Biochemist: The target is a pentapeptide repeat domain protein from Acaryochloridaceae, possibly just one domain of it. The site is a patch of loops, and the binder is a nanobody, numbered sequentially along its chain.

Target: MRLLVYDQSRDHFALNSIHLDRGEAMMTVMNRDDFVAQYASGKRDFAGANLRGIALSEMDLSAVNFQDVYLAGADLESVDLGEANLQGSNLRGADLGGAFLQSANLKGADLRGANLMGADLREAELSDARLAAADYDRNTHFPTGFHPETAKMHLVS

Starting nanobody: QVKLQESGGGLVQPGESLTLSCAVSVRNIIGFTLGWYRQAPGKQREMVASITSDGNTNYLDSVKGRFTVSRDNTKNTVKLQMNSLKPEDTAIYYCNAARRRRGGYRDYWGQGTQVTVSS

Here is the predicted structure of the unmutated complex.
């Protein structure tokens, strides 16, 4: 969905794309209390939600739909995202230390600069994911055939 | 949340053996370095044994050859086999699960289990 941004010119019905494409048009960030309340009520589809900077550490969010969500800078330490849909999500700089991501769909996700130390990514789908400068360590587990060095990840020894 | 529960402590005679076990309440433990610490009355807590996810172990010098740490990633447990126990091994033993984070470590601790070796 495209958000309209106010345009002082007033000539128009000026549309959507101009407003959002030129920059600082921001979706409202959902805070933790709102997210938790919706999740507790049974909501599992958060596709496209703006969760930038949200603190969800240690929550059980297995199988949640986070397709195309904005999670840049989020605190996701030890979160359970097993079997979650994270396709196309923005996880830049997110802290996924110790996160459970087994069988998660991360196709096309942006994980640049994320912390993945100790994360469990076994059987995760990482095709087209961006992982440059993301941290990993000896406790991080990757899908068969994935090579963190080729993905330009940073080993923390 | 991540919870650790120790079991297997007790009172034994010198030279006897005990097995401590720790159940870790998470989806899985493969992302953790697991270990055992102990604290005797009036002493500081000290690391006894640790085991990484790829199986590398470290031991306190005074327990090398007597104690063996192991992990079972399918049962989410870490164990400490303690052989040839001595009175100086008397302490509360704590299970630990740790991983690196930016700016330090994240540690989770059990409540502890008492091991007493009679003198």
């Amino acid at each position: 969905m495209r958000l309209l941004v106010y345009d002082q010119s007033r000539d128009h019905f000026a549309l959507n794309s101009i407003h959002l494409d030129r920059g600082e048009a921001m979706m409202t960030v959902m805070n933790r209390d709102d997210f938790v309340a919706q999740y507790a009520s049974g909501k599992r589809d958060f596709a496209g939600a703006n969760l930038r900077g949200i603190a969800l550490s240690e929550m059980d969010l297995s199988a949640v739909n986070f397709q195309d969500v904005y999670l840049a800078g989020a605190d996701l330490e030890s979160v359970d995202l097993g079997e979650a849909n994270l396709q196309g999500s923005n996880l830049r700089g997110a802290d996924l230390g110790g996160a459970f991501l087994q069988s998660a769909n991360l196709k096309g996700a942006d994980l640049r600069g994320a912390n993945l130390m100790g994360a469990d990514l076994r059987e995760a789908e990482l095709s087209d994911a961006r992982l440059a400068a993301a941290d990993y360590d000896r406790n991080t587990h990757f899908p068969t055939g994935f090579h963190p060095e080729t993905a330009k990840m940073h080993l923390v020894s | 949340q991540v919870k650790l529960q120790e079991s297997g402590g007790g009172l034994v005679q010198p030279g006897e053996s005990l097995t401590l076990s720790c159940a870790v309440s998470v989806r899985n433990i493969i992302g953790f370095t697991l270990g055992w610490y102990r604290q005797a009355p009036g002493k500081q807590r000290e690391m006894v044994a640790s085991i990484t996810s790829d199986g590398n172990t470290n031991y306190l010098d005074s327990v090398k050859g007597r104690f063996t740490v192991s992990r079972d990633n399918t049962k989410n447990t870490v164990k400490l086999q303690m052989n040839s126990l001595k009175p100086e091994d008397t302490a509360i033993y704590y299970c630990n699960a740790a991983r690196r984070r930016r700016g330090g470590y994240r540690d989770y601790w059990g409540q502890g289990t008492q091991v007493t070796v009679s003198s």

What does the site offer?

Structural biologist: It has acidic residues such as Glu58, Glu77, Asp80 and Asp135, exposed backbone, and the ring of Phe100. All structures and binding outcomes here are computed from modeled complexes, not measured. Each step is compared with the reference, the best design so far.

Biochemist: What does I30N do in CDR1?

Structural biologist: The binder's Ile30 packs against target Asp120, Arg122 and His141, and its backbone hydrogen-bonds to His141. The mutation is predicted to impair binding. No reliable pose emerges, perhaps because polar asparagine replaces that packing poorly in this setting.

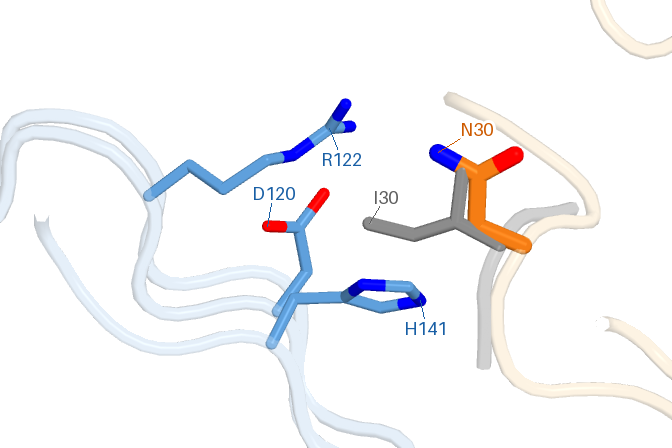
I30N beside target Asp120, Arg122 and His141, with the old side chain gray, the new one orange and target residues blue. Here and below, any dashes link polar atoms that lie close in one sampled model; some don't hold up in repeat predictions, and the text doesn't count them.

Biochemist: And N28S, nearby?

Structural biologist: The binder's Asn28 rests on target Phe100 and hydrogen-bonds to Asp120. The serine variant is expected to be a weaker binder. Its placement is uncertain, and serine may be too short to reach the same partners.

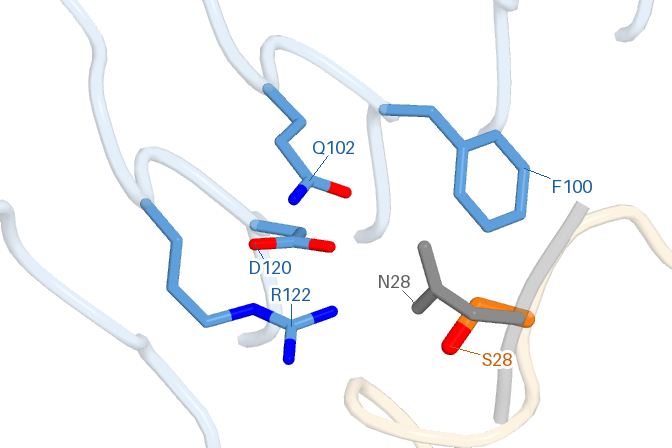
N28S with target Phe100, Gln102, Asp120 and Arg122.

Biochemist: What about R102W in CDR3?

Structural biologist: The binder's Arg102 hydrogen-bonds to the target backbone at Gly113 and Ala114, packs on Asn115 and forms a salt bridge with Asp135. Tryptophan is predicted to be damaging. The complex cannot be modeled with confidence, plausibly because an indole lacks arginine's charge and multiple hydrogen-bond donors.

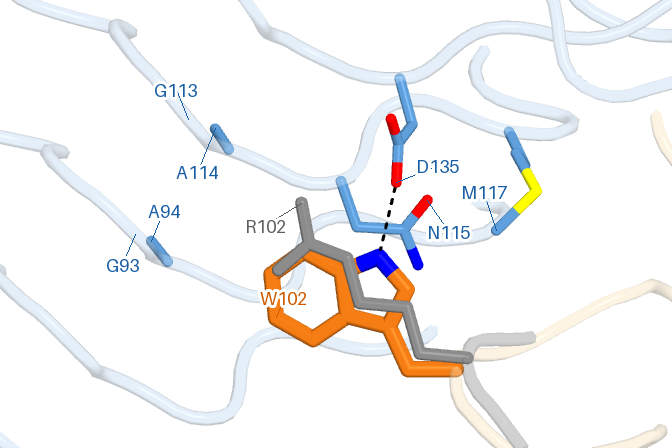
R102W with target Gly113, Ala114, Asn115 and Asp135.

Biochemist: How does G31A fare?

Structural biologist: The binder's Gly31 only grazes target Gly118 and Asn139. Alanine is predicted to improve binding, so it enters the reference. It packs on Gly118, while binder Asn28 trades its Asp120 bond for hydrogen bonds to the target backbone at Gly98, Ala99 and Gly118. Binder Ile30 loses its Arg122 packing and its bond to His141. The added methyl seems to reseat CDR1.

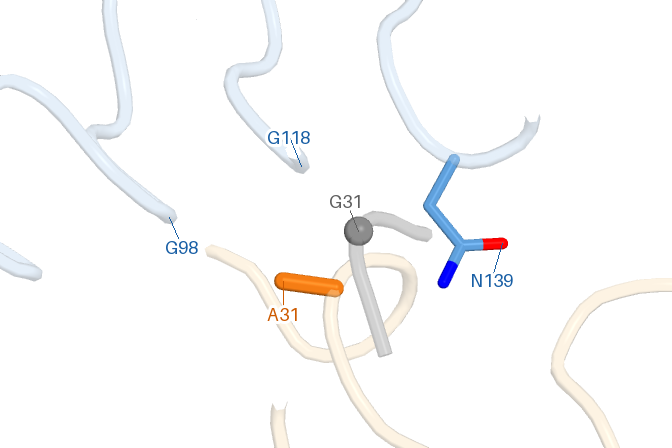
G31A with target Gly98, Gly118 and Asn139.

Biochemist: What happens with R27L+R99G?

Structural biologist: The binder's Arg27 packs on target Asp80 and Phe100 and pairs its charge with Asp80, while binder Arg99 forms a salt bridge with Glu77. Together the mutations are predicted to impair binding severely. There is no dependable pose. Removing two salt bridges may explain that, but the mutations cannot be judged separately.

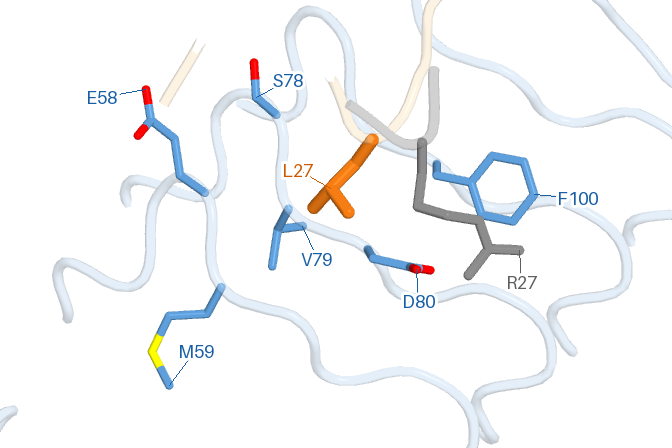
R27L with target Ser78, Asp80 and Phe100.

Biochemist: And G103H?

Structural biologist: The binder's Gly103 has no consistent contact with the target. With histidine, the design is expected to be a much weaker binder. Its pose is unresolved, and contacts don't explain why. CDR3 may need glycine's backbone freedom here.

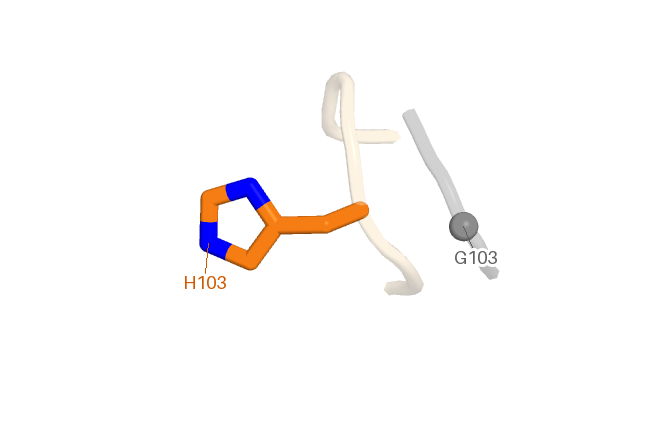
G103H, with no target residue close enough to be drawn.

Biochemist: What does R100W do?

Structural biologist: The binder's Arg100 lies against target Met117 and hydrogen-bonds to the backbone of Ser157. Tryptophan is predicted to be very damaging. No convincing complex appears, and a rigid ring probably cannot imitate arginine's long, flexible reach.

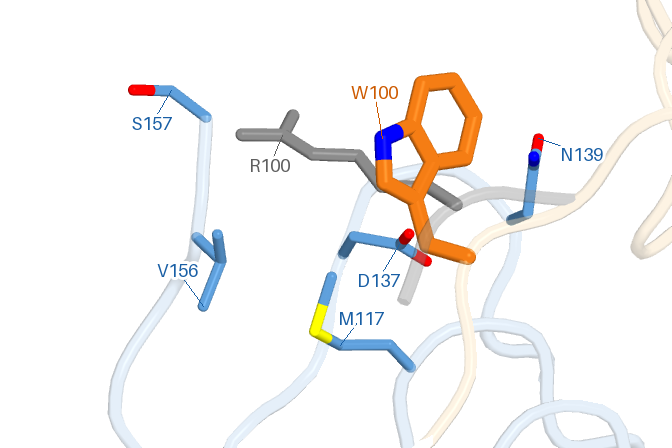
R100W laid onto the earlier design's pose, with target Met117, Val156 and Ser157.

Biochemist: How about R27K?

Structural biologist: The binder's Arg27 still packs on target Asp80 and Phe100, with a salt bridge to Asp80. The lysine variant is expected to be a stronger binder and becomes the reference. Lysine keeps those contacts, and binder Val2 gains packing and a backbone hydrogen bond with target Glu58. The slimmer side chain may let the nanobody's N-terminus settle closer.

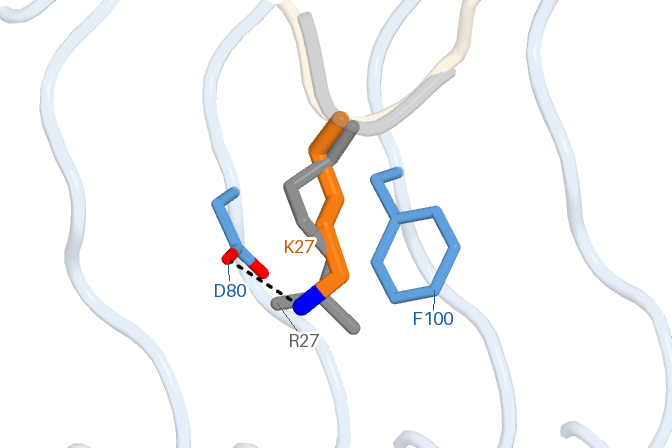
R27K with target Asp80 and Phe100.

Biochemist: And N28T?

Structural biologist: The binder's Asn28 now hydrogen-bonds to the target backbone at Gly98, Ala99 and Gly118, and rests on Phe100. Threonine is predicted to impair binding sharply. The model finds no trustworthy pose, and a short, branched side chain with one hydroxyl is unlikely to reproduce the amide's network.

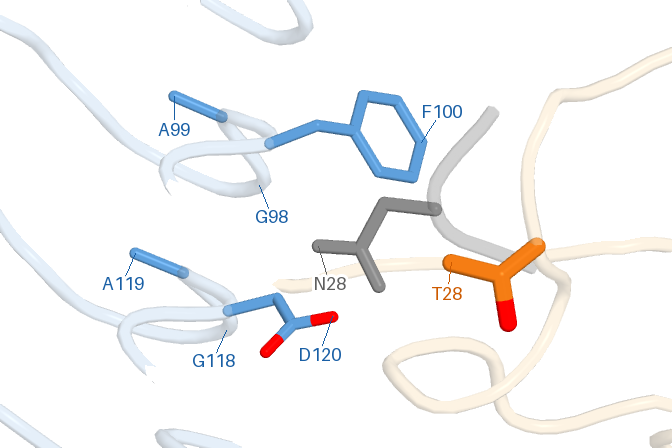
N28T with target Gly98, Ala99, Phe100 and Gly118.

Biochemist: What comes of I30N+A98K?

Structural biologist: The binder's Ile30 now packs only on target His141, and binder Ala98 has no lasting target contact. The pair is predicted to be advantageous, and both are carried forward. Asn30 just brushes target Arg122, Asn139 and His141, and Lys98 makes no stable contact, so contacts don't explain the gain. Extra positive charge may suit the acidic site, and Ile30 had less to lose than before. The reference has changed since I30N was tried alone, so neither mutation can take the credit.

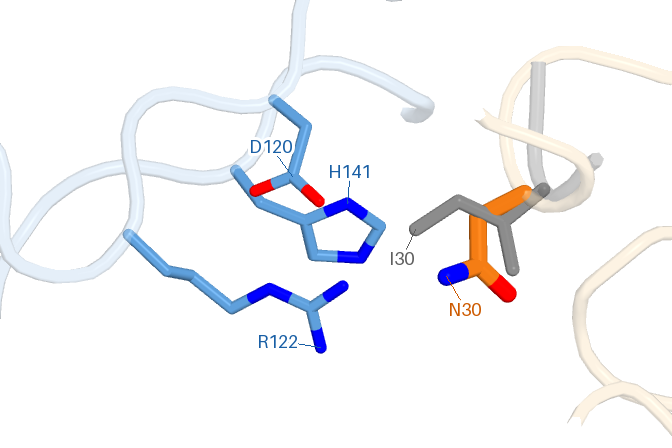
I30N with target Asp120, Arg122 and His141.

Biochemist: What about K27E?

Structural biologist: The binder's Lys27 lies against target Phe100 and Asp80, forming a salt bridge with the latter. Reversing the charge is predicted to be highly damaging. The pose becomes uncertain, probably because glutamate and Asp80 repel each other.

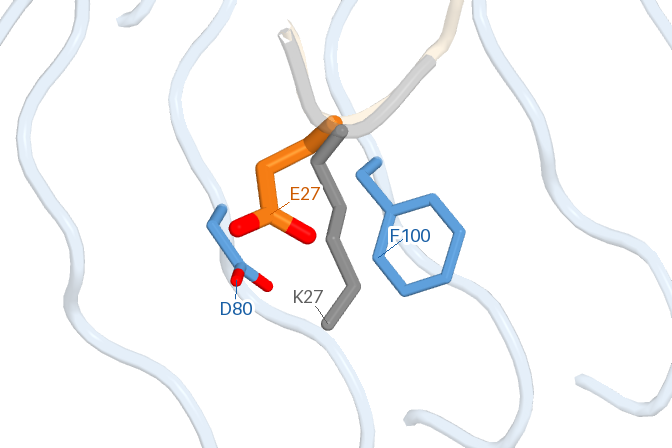
K27E laid onto the earlier design's pose, with target Asp80 and Phe100.

Biochemist: And N28G+S53D?

Structural biologist: The binder's Asn28 has its three bonds to the target backbone and its Phe100 contact, while Ser53 in CDR2 hydrogen-bonds to target Asn139. This variant is expected to be a far weaker binder. It has no reliable placement. Losing the amide could suffice, so aspartate's own effect is unknown.

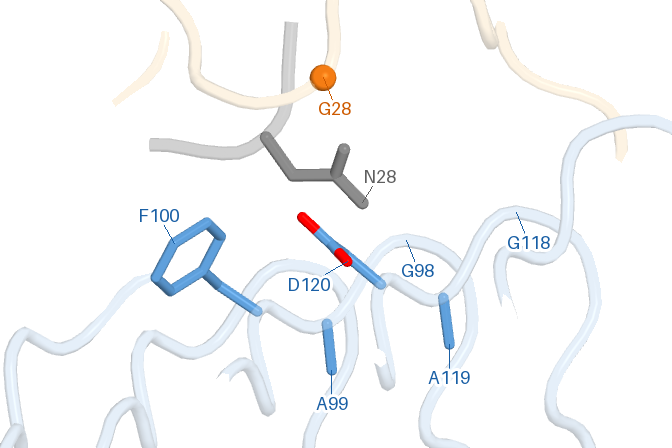
N28G with target Gly98, Ala99, Phe100 and Gly118.

Biochemist: How does K27Y+N28I fare?

Structural biologist: The binder's Lys27 pairs with target Asp80, Asn28 bonds to the target backbone, and both touch Phe100. Replacing them is predicted to impair binding greatly. No credible pose results. Greasier side chains apparently cannot make up for the lost polar contacts, though each mutation's share is unclear.

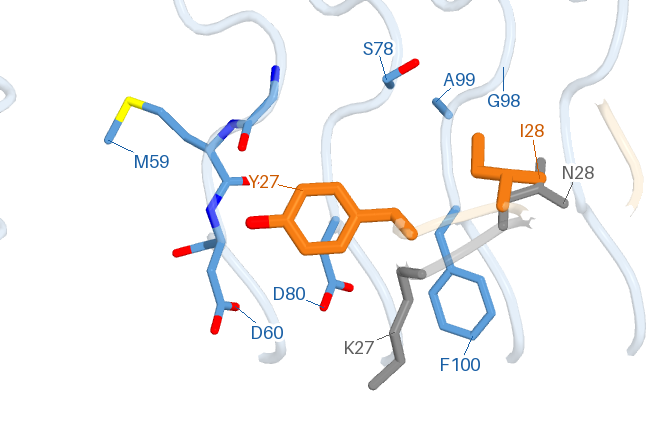
K27Y+N28I laid onto the earlier design's pose, with target Asp80, Gly98, Ala99 and Phe100.

Biochemist: What does R102A do?

Structural biologist: The binder's Arg102 still engages target Gly113, Ala114, Asn115 and Asp135. Alanine is predicted to be severely damaging. It only skims target Met117, and binder Arg100 loses its packing on that methionine. With both large and small replacements faring poorly, arginine's charge and hydrogen bonds probably anchor this part of CDR3.

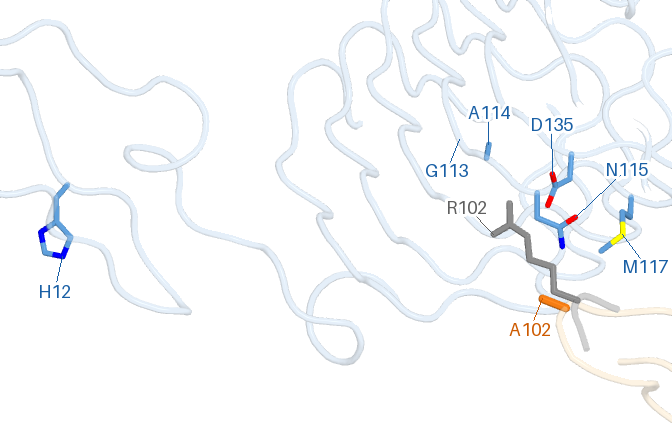
R102A with target Gly113, Ala114, Asn115, Met117 and Asp135.

Biochemist: And N28A?

Structural biologist: The binder's Asn28 bonds to target Gly98, Ala99 and Gly118 and packs on Phe100. The alanine variant is expected to be a much weaker binder. Ala28 makes only glancing contact with those residues and Asp120. As with the other replacements here, the missing amide is the likely cause.

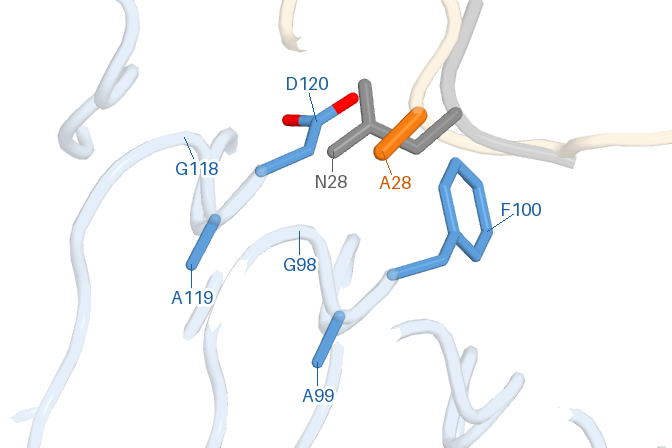
N28A with target Gly98, Ala99, Phe100, Gly118 and Asp120.

Biochemist: What about R99L?

Structural biologist: The binder's Arg99 forms a salt bridge with target Glu77, hydrogen-bonds to Ser78 and packs on Gly97. Leucine is predicted to improve binding and joins the reference. It simply packs on Glu77, which hardly explains the gain. Binder Arg101 and Arg106 pair with Glu77 in this design, so a third arginine may be redundant.

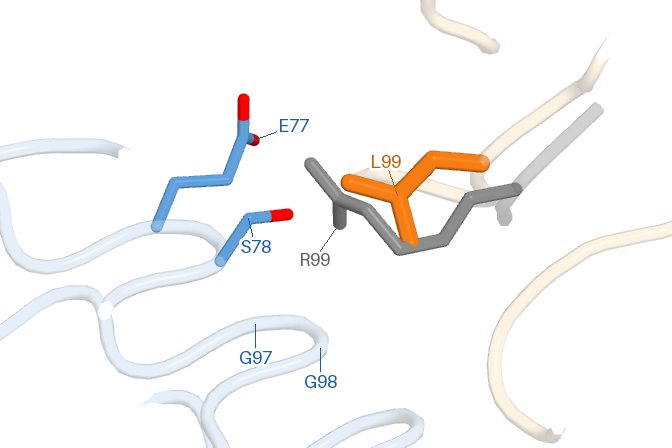
R99L with target Glu77, Ser78, Gly97 and Gly98.

Biochemist: Which design is best overall?

Structural biologist: The one carrying R27K+I30N+G31A+A98K+R99L. It is expected to be a far stronger binder than the start, and its interface is modeled with confidence.

Its sequence: QVKLQESGGGLVQPGESLTLSCAVSVKNINAFTLGWYRQAPGKQREMVASITSDGNTNYLDSVKGRFTVSRDNTKNTVKLQMNSLKPEDTAIYYCNAKLRRRGGYRDYWGQGTQVTVSS

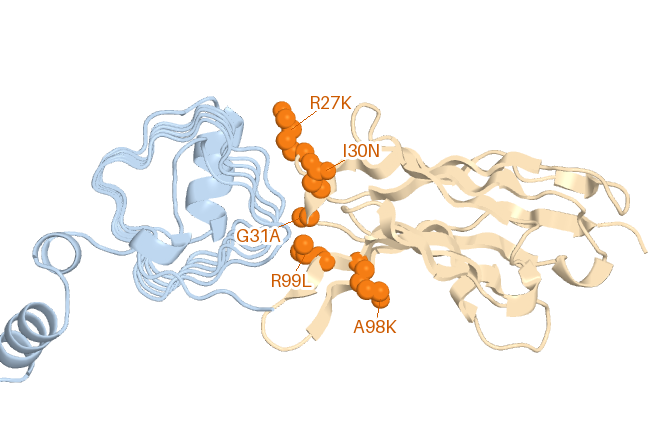
The whole final complex, with the target pale blue, the binder pale orange and side chains that differ from the start as orange spheres.

Biochemist: So what does this target want from a binder?

Structural biologist: In CDR1, the predictions favor lysine at 27 beside target Asp80 and Phe100, asparagine at 28 to bond with the target backbone, and alanine at 31 against Gly118. In CDR3, they favor arginine at 100 reaching target Ser157, arginine at 102 reaching Asp135, glycine at 103, and leucine at 99 against Glu77. Binder Asn30 and Lys98 are supported only as a pair. Binder Arg101, Arg106 and Tyr108 cover target Glu77 and Glu58 between them, and binder Asp54 pairs with target Arg138, though none of these is varied.

The predictions argue against negative charge at binder position 27, any of the tested replacements for Asn28, alanine at 102, and aromatic rings at 100, 102 or 103.